# Designing a minibinder against a YbaK domain protein

Target sequence: MAETTYQKLKQFYIDNQVTFREIEHAPGASAEEYHKALGCKYEQQLKCLLIKVYEQGKEYFAMVTIPAQKRADFEKLKQIFKAKRIRGATLDELRHITGCEYGEVPAAGKIFNIPLLLDNDFLNEQEVYMNAGIVTKSFVVNPQDLKRTEEPLMF

Starting binder, 74 residues: MSEEEKEELVREFLTYFGFQAYHFGHSMKEAEEVGRKLLKAGELKRLVDEVKKIDDFEESAKLFKEAMKIARSL

This is the structural model for those sequences.
């Protein structure tokens, strides 16, 4: 039986000596619902966007993480990737790659074998909140540990 | 349109518009409700047929905003 995304990420944090807390909550699917469920600032919430990138001669997926109150700047992302086009992943693609629905997706790249991009603004926070791979659980981590362990592209 | 075809259109709405719904802060339950409103109004098939042809973020965002505007007017 394959491990769940929750189990894989939890083990990844343990293996990499990430200090983390688990929080159980009512299902939070939107940024507002997440804020109400956890009582945290929107600036502390990781919104995880799976994108498909079309770069000269190749296509691949990447996980882009931004604060919950922001919107993705796709012109900036196209410049970073030197991409011809970028689109959001379909829900089927999201499930295939991450095992998650929107509202469950953690800020992770290595366990999915895709690049992770992390908004620089998160480094201003002592703690950040992400979905843990299940709609009723979140992880709380230090963003410096994400930077260390995921080795993301900061943008 | 059969009930099976109607349910497939709603599923396709979620499949192809789910990213934008989430990006703009909507739950998948809210997105499904929008899809069903659009279906009842006769707009859903056109929107799904259009979004399937889009492989660009800005184009799909514009279409999603149109879908939301239509649904809110109902």
């Amino acid at each position: 039986m394959a491990e769940t995304t929750y189990q894989k990420l939890k083990q990844f944090y343990i293996d990499n000596q990430v200090t983390f807390r688990e929080i159980e909550h009512a299902p939070g699917a939107s940024a507002e619902e997440y804020h109400k469920a956890l009582g945290c600032k929107y600036e502390q919430q990781l919104k995880c966007l799976l994108i498909k990138v079309y770069e000269q001669g190749k296509e691949y997926f990447a996980m882009v993480t931004i604060p919950a109150q922001k919107r993705a700047d796709f012109e900036k992302l196209k410049q970073i990737f030197k991409a011809k086009r970028i689109r959001g992943a379909t829900l089927d693609e999201l499930r295939h790659i991450t095992g998650c629905e929107y509202g469950e997706v953690p800020a992770a790249g290595k366990i999915f074998n895709i690049p992770l991009l992390l908004d620089n603004d998160f480094l201003n926070e002592q703690e950040v909140y992400m979905n843990a791979g299940i709609v009723t659980k979140s992880f709380v981590v230090n963003p410096q540990d994400l930077k260390r362990t995921e080795e993301p592209l900061m943008f | 349109m059969s009930e099976e075809e109607k349910e497939e259109l709603v599923r396709e709405f979620l499949t192809y518009f789910g990213f934008q719904a989430y990006h703009f802060g909507h739950s998948m339950k809210e997105a499904e409700e929008v899809g069903r409103k659009l279906l009842k109004a006769g707009e859903l098939k056109r929107l799904v047929d259009e979004v399937k042809k889009i492989d660009d973020f800005e184009e799909s965002a514009k279409l999603f905003k149109e879908a939301m505007k239509i649904a809110r007017s109902l």

The target is a YbaK/aminoacyl-tRNA synthetase-associated domain-containing protein from Candidatus Gottesmanbacteria. Its site combines a hydrophobic surface (L49, I51, F74, Y102), accessible backbone at I86 and L91, and charged residues such as K47, R71, R85 and D92. The binder meets it mainly with helix 1 and the region where a loop leads into helix 4.

Every structure and binding outcome here is a computational prediction, not a measurement. Each step mutates the parent, meaning the best design so far, and mutations always name binder residues.

## The loops and helix 1

Step 1 is S27M/D56Y. In the parent, S27 has no stable contact, and D56 only grazes target I86 and R87. The binder is predicted to be far looser than the parent, which stays. M27 now rests on target S30, and Y56 on target R85. Larger side chains may disturb these loops, but the contacts do not reveal which mutation does the harm.

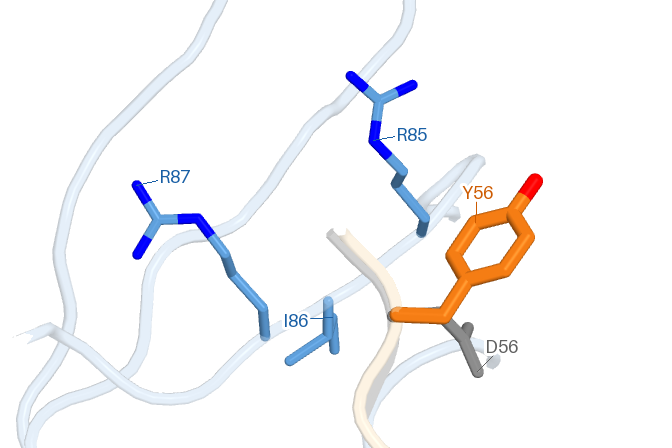
D56Y beside target R85, I86 and R87, with the old side chain in gray, the new one in orange and target residues in blue. Throughout, dashed lines are the polar contacts of just the one model drawn; a bond that most other predictions lack is treated as absent in the text.

Step 2, R11W, replaces a helix 1 arginine that forms a salt bridge with target D92. The bottom line is poorer predicted binding, so R11 stays. The tryptophan lies against target R95 instead, which probably does not repay the loss of the charge pair.

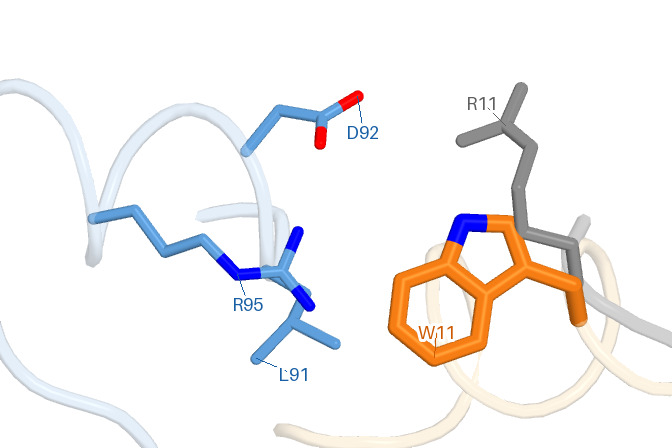
R11W with target L91, D92 and R95.

Step 3, F19V, shrinks a helix 1 residue that touches target L49, I51, F74, G88 and Y102. Predicted binding improves, and this variant becomes the parent. V19 keeps only G88 and Y102, and binder H23 stops packing against target A72. However, binder D56 gains a salt bridge to target K78, and binder F57 reaches target R87 and G88. The smaller side chain may let that part of the binder settle closer.

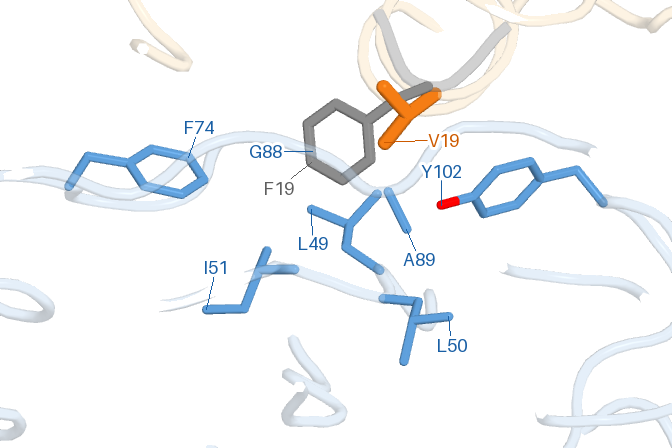
F19V among target L49, I51, F74, G88 and Y102.

## The aromatic cluster on helix 1

Step 4, F24I, changes a residue that leans on target R71. The binder is expected to be on par with the parent, and F24 is kept. Isoleucine also meets R71, while binder H23 regains its packing with target A72. The contact at position 24 apparently does not require a ring.

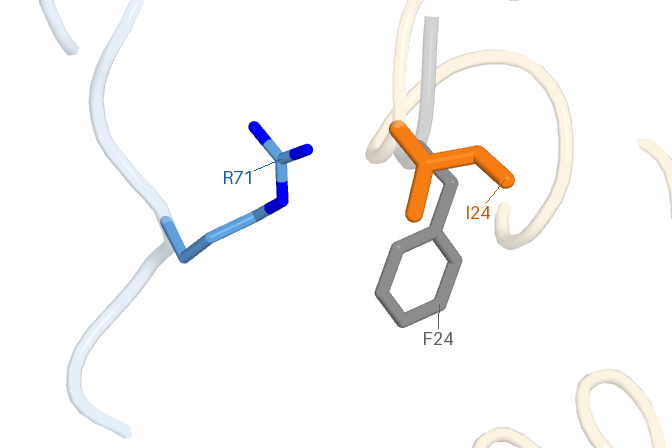
F24I next to target R71.

Step 5 is Y22D/H23F/F24T. Binder Y22 touches target K47 and Y102, and F24 touches target R71. Binder H23 lies against target L49 and R71, and makes hydrogen bonds involving backbone with target K47 and A72. The result is much poorer predicted binding, and the variant is dropped. It cannot be placed reliably on the target, so there are no new contacts to read. Losing aromatic packing and histidine's polar ring together may be too much, though no single mutation can be blamed.

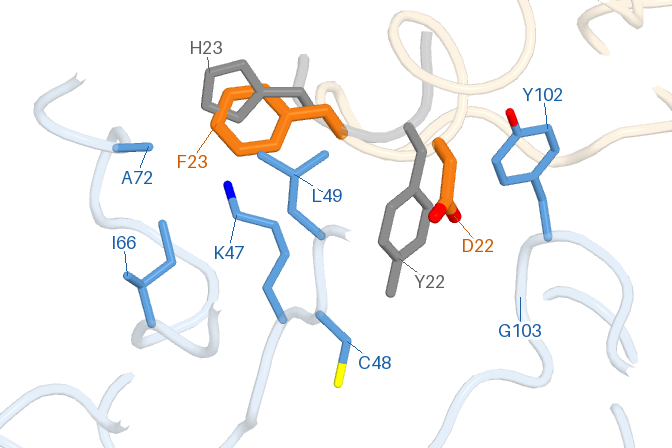
Y22D and H23F with target K47, L49, A72 and Y102.

Step 6 is V19F/E33K/E58D. Binder V19 contacts target G88 and Y102, E33 in helix 2 has no stable partner, and E58 in helix 4 touches target F74. Modelled binding worsens, so the parent stands. F19 recovers its broad hydrophobic contacts, but binder D56 and F57 lose what they gained in step 3. K33 makes no lasting contact, and D58 sits near the like charge of target E75. Both the reversal of step 3 and charge repulsion could contribute.

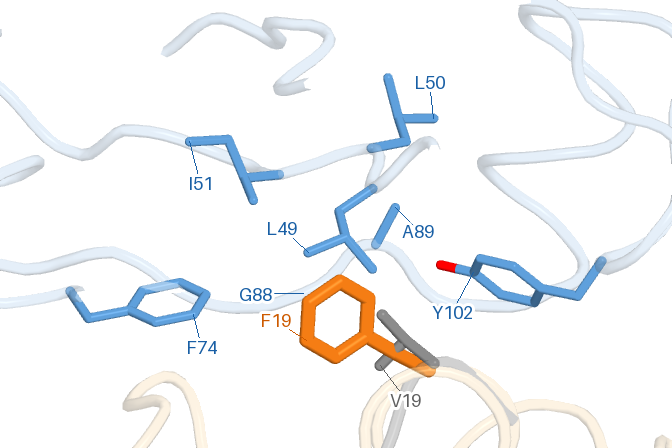
V19F among target L49, I51, F74, G88 and Y102.

## The approach to helix 4

Step 7, E30D/D56E, alters the length of two acids. Binder E30 has no regular contact, while D56 pairs with target K78. The binder is predicted to match the parent, which is retained. D30 stays uninvolved, and E56 keeps the salt bridge while also touching target R85. Either acid seems able to reach the lysine.

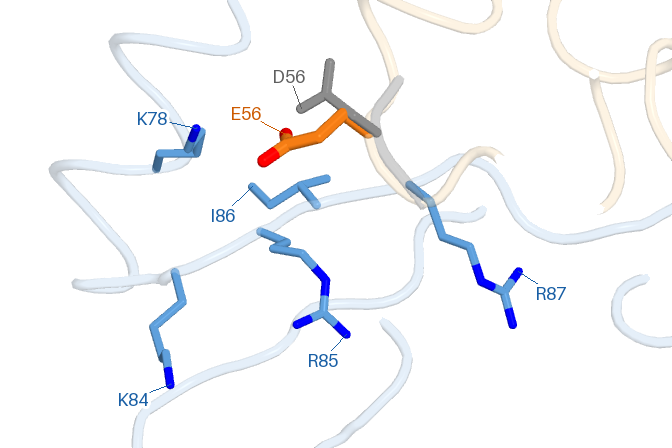
D56E with target K78, R85 and R87.

Step 8 is I54S/F57L. Binder I54 brushes target R87. F57 rests on target F74, R87 and G88 and shares a backbone-to-backbone hydrogen bond with target I86. Predicted binding is essentially unaffected, and neither mutation is kept. S54 has no stable contact, while L57 preserves all of F57's and adds target I51. Binder V19 and H23 gain some packing, but the salt bridge to target K78 goes, so gains and losses may cancel.

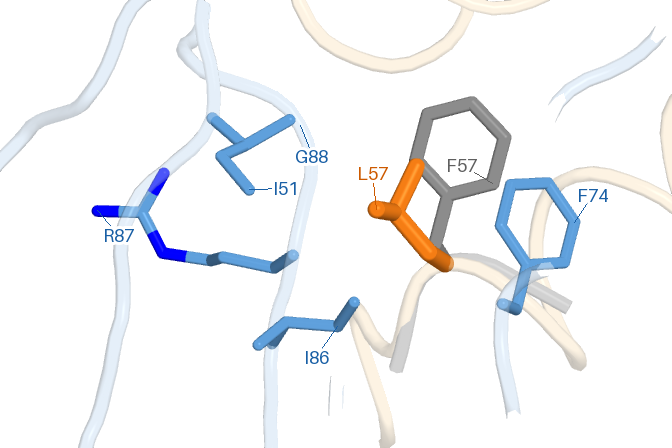
F57L with target I51, F74, I86, R87 and G88.

Step 9, D55F/F57M, changes the same phenylalanine along with D55, which lies against target R85. Computed binding holds, and the parent is unchanged. F55 makes a backbone hydrogen bond with target R85 and touches R87 and T90. M57 trades target G88 for I51 and keeps the bond to I86. Binder H23 and S27 gain packing, while the bridge to target K78 is again lost. Position 57 seems to accept various large hydrophobic residues, as suits a hydrogen bond that uses only backbone.

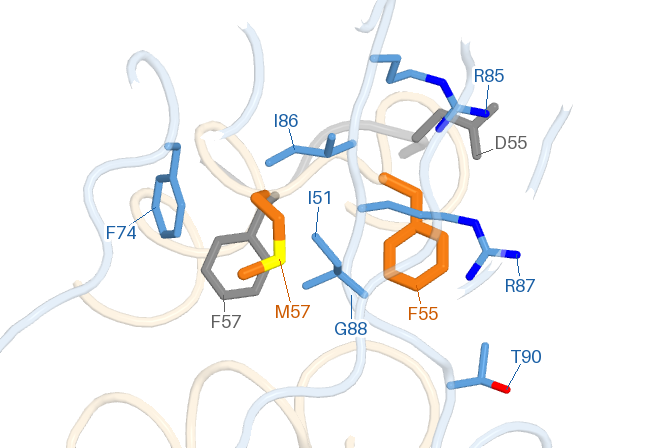
F57M and D55F with target I51, F74, R85, I86, R87 and T90.

## Around target L91 and Y102

Step 10 is Y16S/G18I/V19F. Binder Y16 rests on target T90, G18 skims target L91 and Y102, and V19 meets target G88 and Y102. The binder is predicted to be far looser than the parent and is discarded. No dependable bound arrangement emerges. Lost tyrosine packing or crowding where glycine sat could explain this, but neither is tested alone.

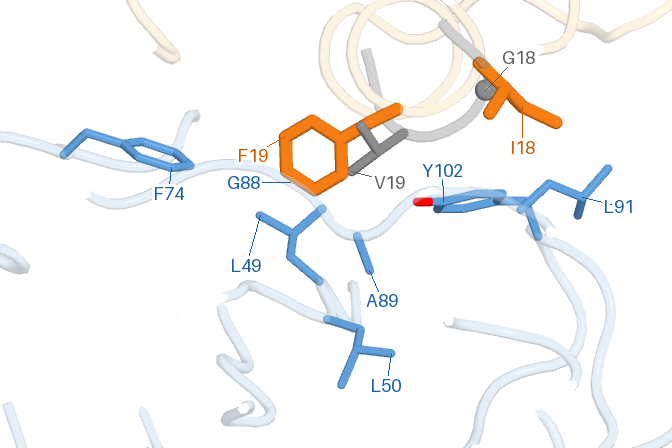
V19F and G18I with target L49, F74, G88, L91 and Y102.

Step 11, M28I, alters a helix 2 residue lying on target Y102. The bottom line is poorer predicted binding, so M28 stays. Isoleucine makes only glancing contact with target L91 and Y102. Its shorter, branched side chain probably lacks methionine's reach.

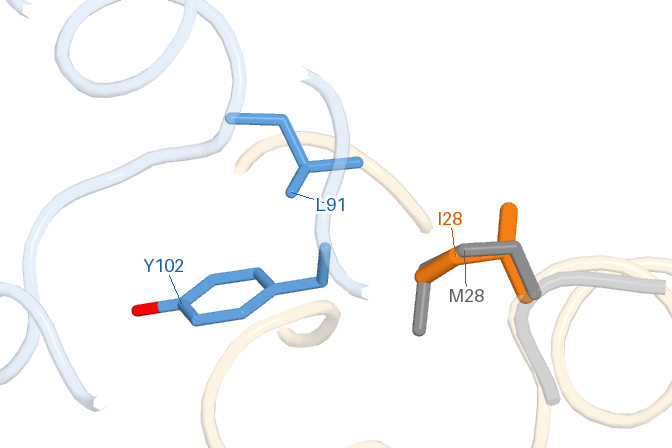
M28I beside target L91 and Y102.

Step 12 is T15N/V19F. Binder T15 shares a backbone-to-backbone hydrogen bond with target L91, and V19 touches target G88 and Y102. Predicted binding improves, making this the new parent. N15 keeps that bond, adds hydrogen bonds to the backbone of target L91 and D92, and packs against D92. F19 regains its wider contacts, again at the cost of the step 3 gains. Binder H23 now packs against target A72, and M28 against target L91.

This design differs from the starting binder only by T15N, yet it outranks a variant that already beat the start. Asparagine therefore earns credit, probably because its amide can engage the target's loop backbone.

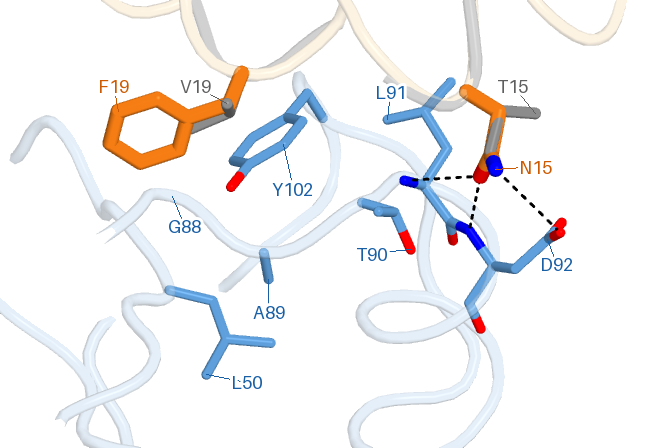
V19F and T15N with target G88, T90, L91, D92 and Y102.

Step 13, N15V/D55N, changes that hydrogen-bonding asparagine and an aspartate now salt-bridged to target R85. The binder is expected to be far looser than the parent, which stays. V15 keeps the backbone-to-backbone bond and touches target L91 and D92, but its side chain cannot form hydrogen bonds. N55 touches target Y54 with no salt bridge, and binder M28 leaves target L91. Both polar losses plausibly matter, in unknown shares.

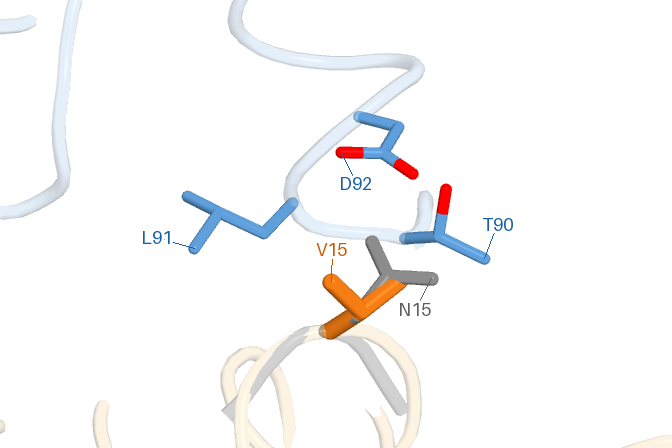
N15V with target T90, L91 and D92.

## Around target R71 and A72

Step 14 is H23K/D55Y. Binder H23 hydrogen-bonds with target K47 and A72 and packs against L49, R71 and A72, while binder D55 pairs with target R85. The result is much poorer predicted binding, and neither mutation is kept. K23 touches only target F74, Y55 scarcely reaches target R85 and R87, and binder F24 loses target R71. A flexible cation may fit badly near target K47 and R71, though the lost salt bridge could also be responsible.

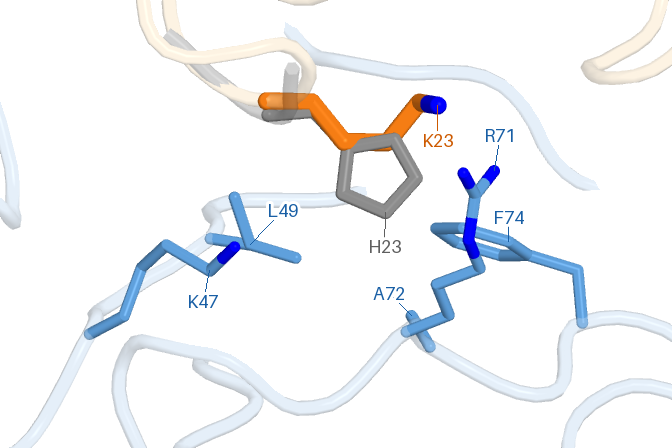
H23K among target K47, L49, R71, A72 and F74.

Step 15, F24Y, adds a hydroxyl to the ring that leans on target R71. Modelled binding holds, and the parent stays. Tyrosine makes the same contact, suggesting that the hydroxyl adds little.

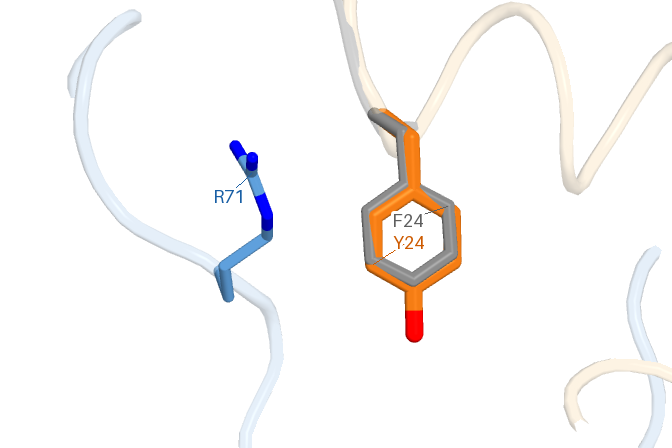
F24Y next to target R71.

Step 16 is H23Y/F24Y/E59K. Binder H23 engages target K47, L49, R71 and A72, F24 touches target R71, and E59 in helix 4 has no stable contact. The binder is predicted to be tighter than the parent, and all three mutations are carried forward. Y23 keeps the hydrogen bonds with target K47 and A72, adds a backbone hydrogen bond with R71, and packs against L49, R71 and F74. Y24 only grazes target R71, and K59 finds no lasting partner. Since F24Y alone is neutral, the larger polar ring at 23 is the likeliest cause, but its effect is not separated from that of E59K.

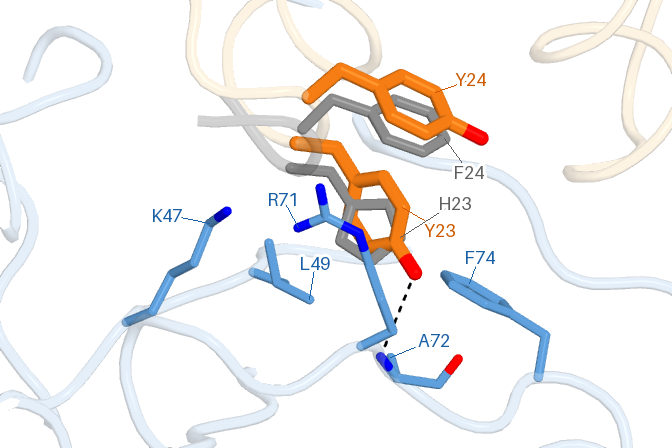
H23Y and F24Y with target K47, L49, R71, A72 and F74.

## The whole interface

The best design comes from step 16. It carries T15N/H23Y/F24Y/E59K relative to the start and is predicted to bind far better, with a confidently modelled interface.

Final sequence: MSEEEKEELVREFLNYFGFQAYYYGHSMKEAEEVGRKLLKAGELKRLVDEVKKIDDFEKSAKLFKEAMKIARSL

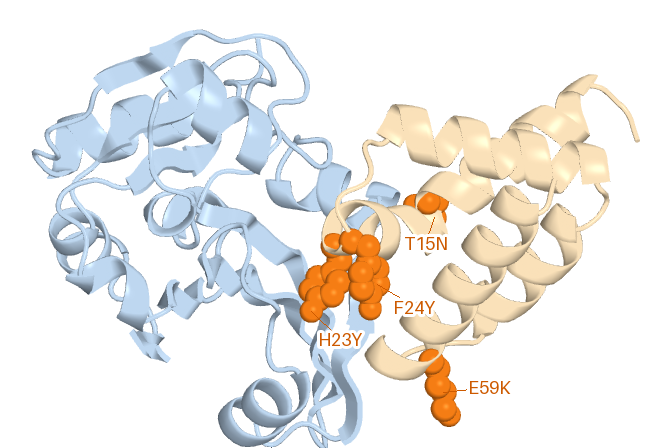
The final complex, with the target in pale blue, the binder in pale orange and side chains that differ from the start as orange spheres.

The predictions favor a helix 1 that combines hydrophobic packing with hydrogen bonds to the target's backbone. That means asparagine at 15 for target L91 and D92, arginine at 11 for target D92, and probably a polar aromatic such as tyrosine at 23. Binder Y16, F19 and Y22 supply packing, with methionine at 28 reaching target Y102. More contact is not always better: valine beats phenylalanine at 19 in the starting binder, though it is untested alongside N15.

Near helix 4, the predictions favor a large hydrophobic residue at 57, with its backbone bonded to target I86. Aspartate at 55 pairs with target R85, although phenylalanine is tolerated there alongside M57. Position 24 accepts phenylalanine, isoleucine or tyrosine.

They disfavor tryptophan at 11 and isoleucine at 28. Combined mutations suggest, less certainly, avoiding bulk at 18, 27 and 56, small polar replacements for the tyrosines at 16 and 22, valine at 15 and lysine at 23.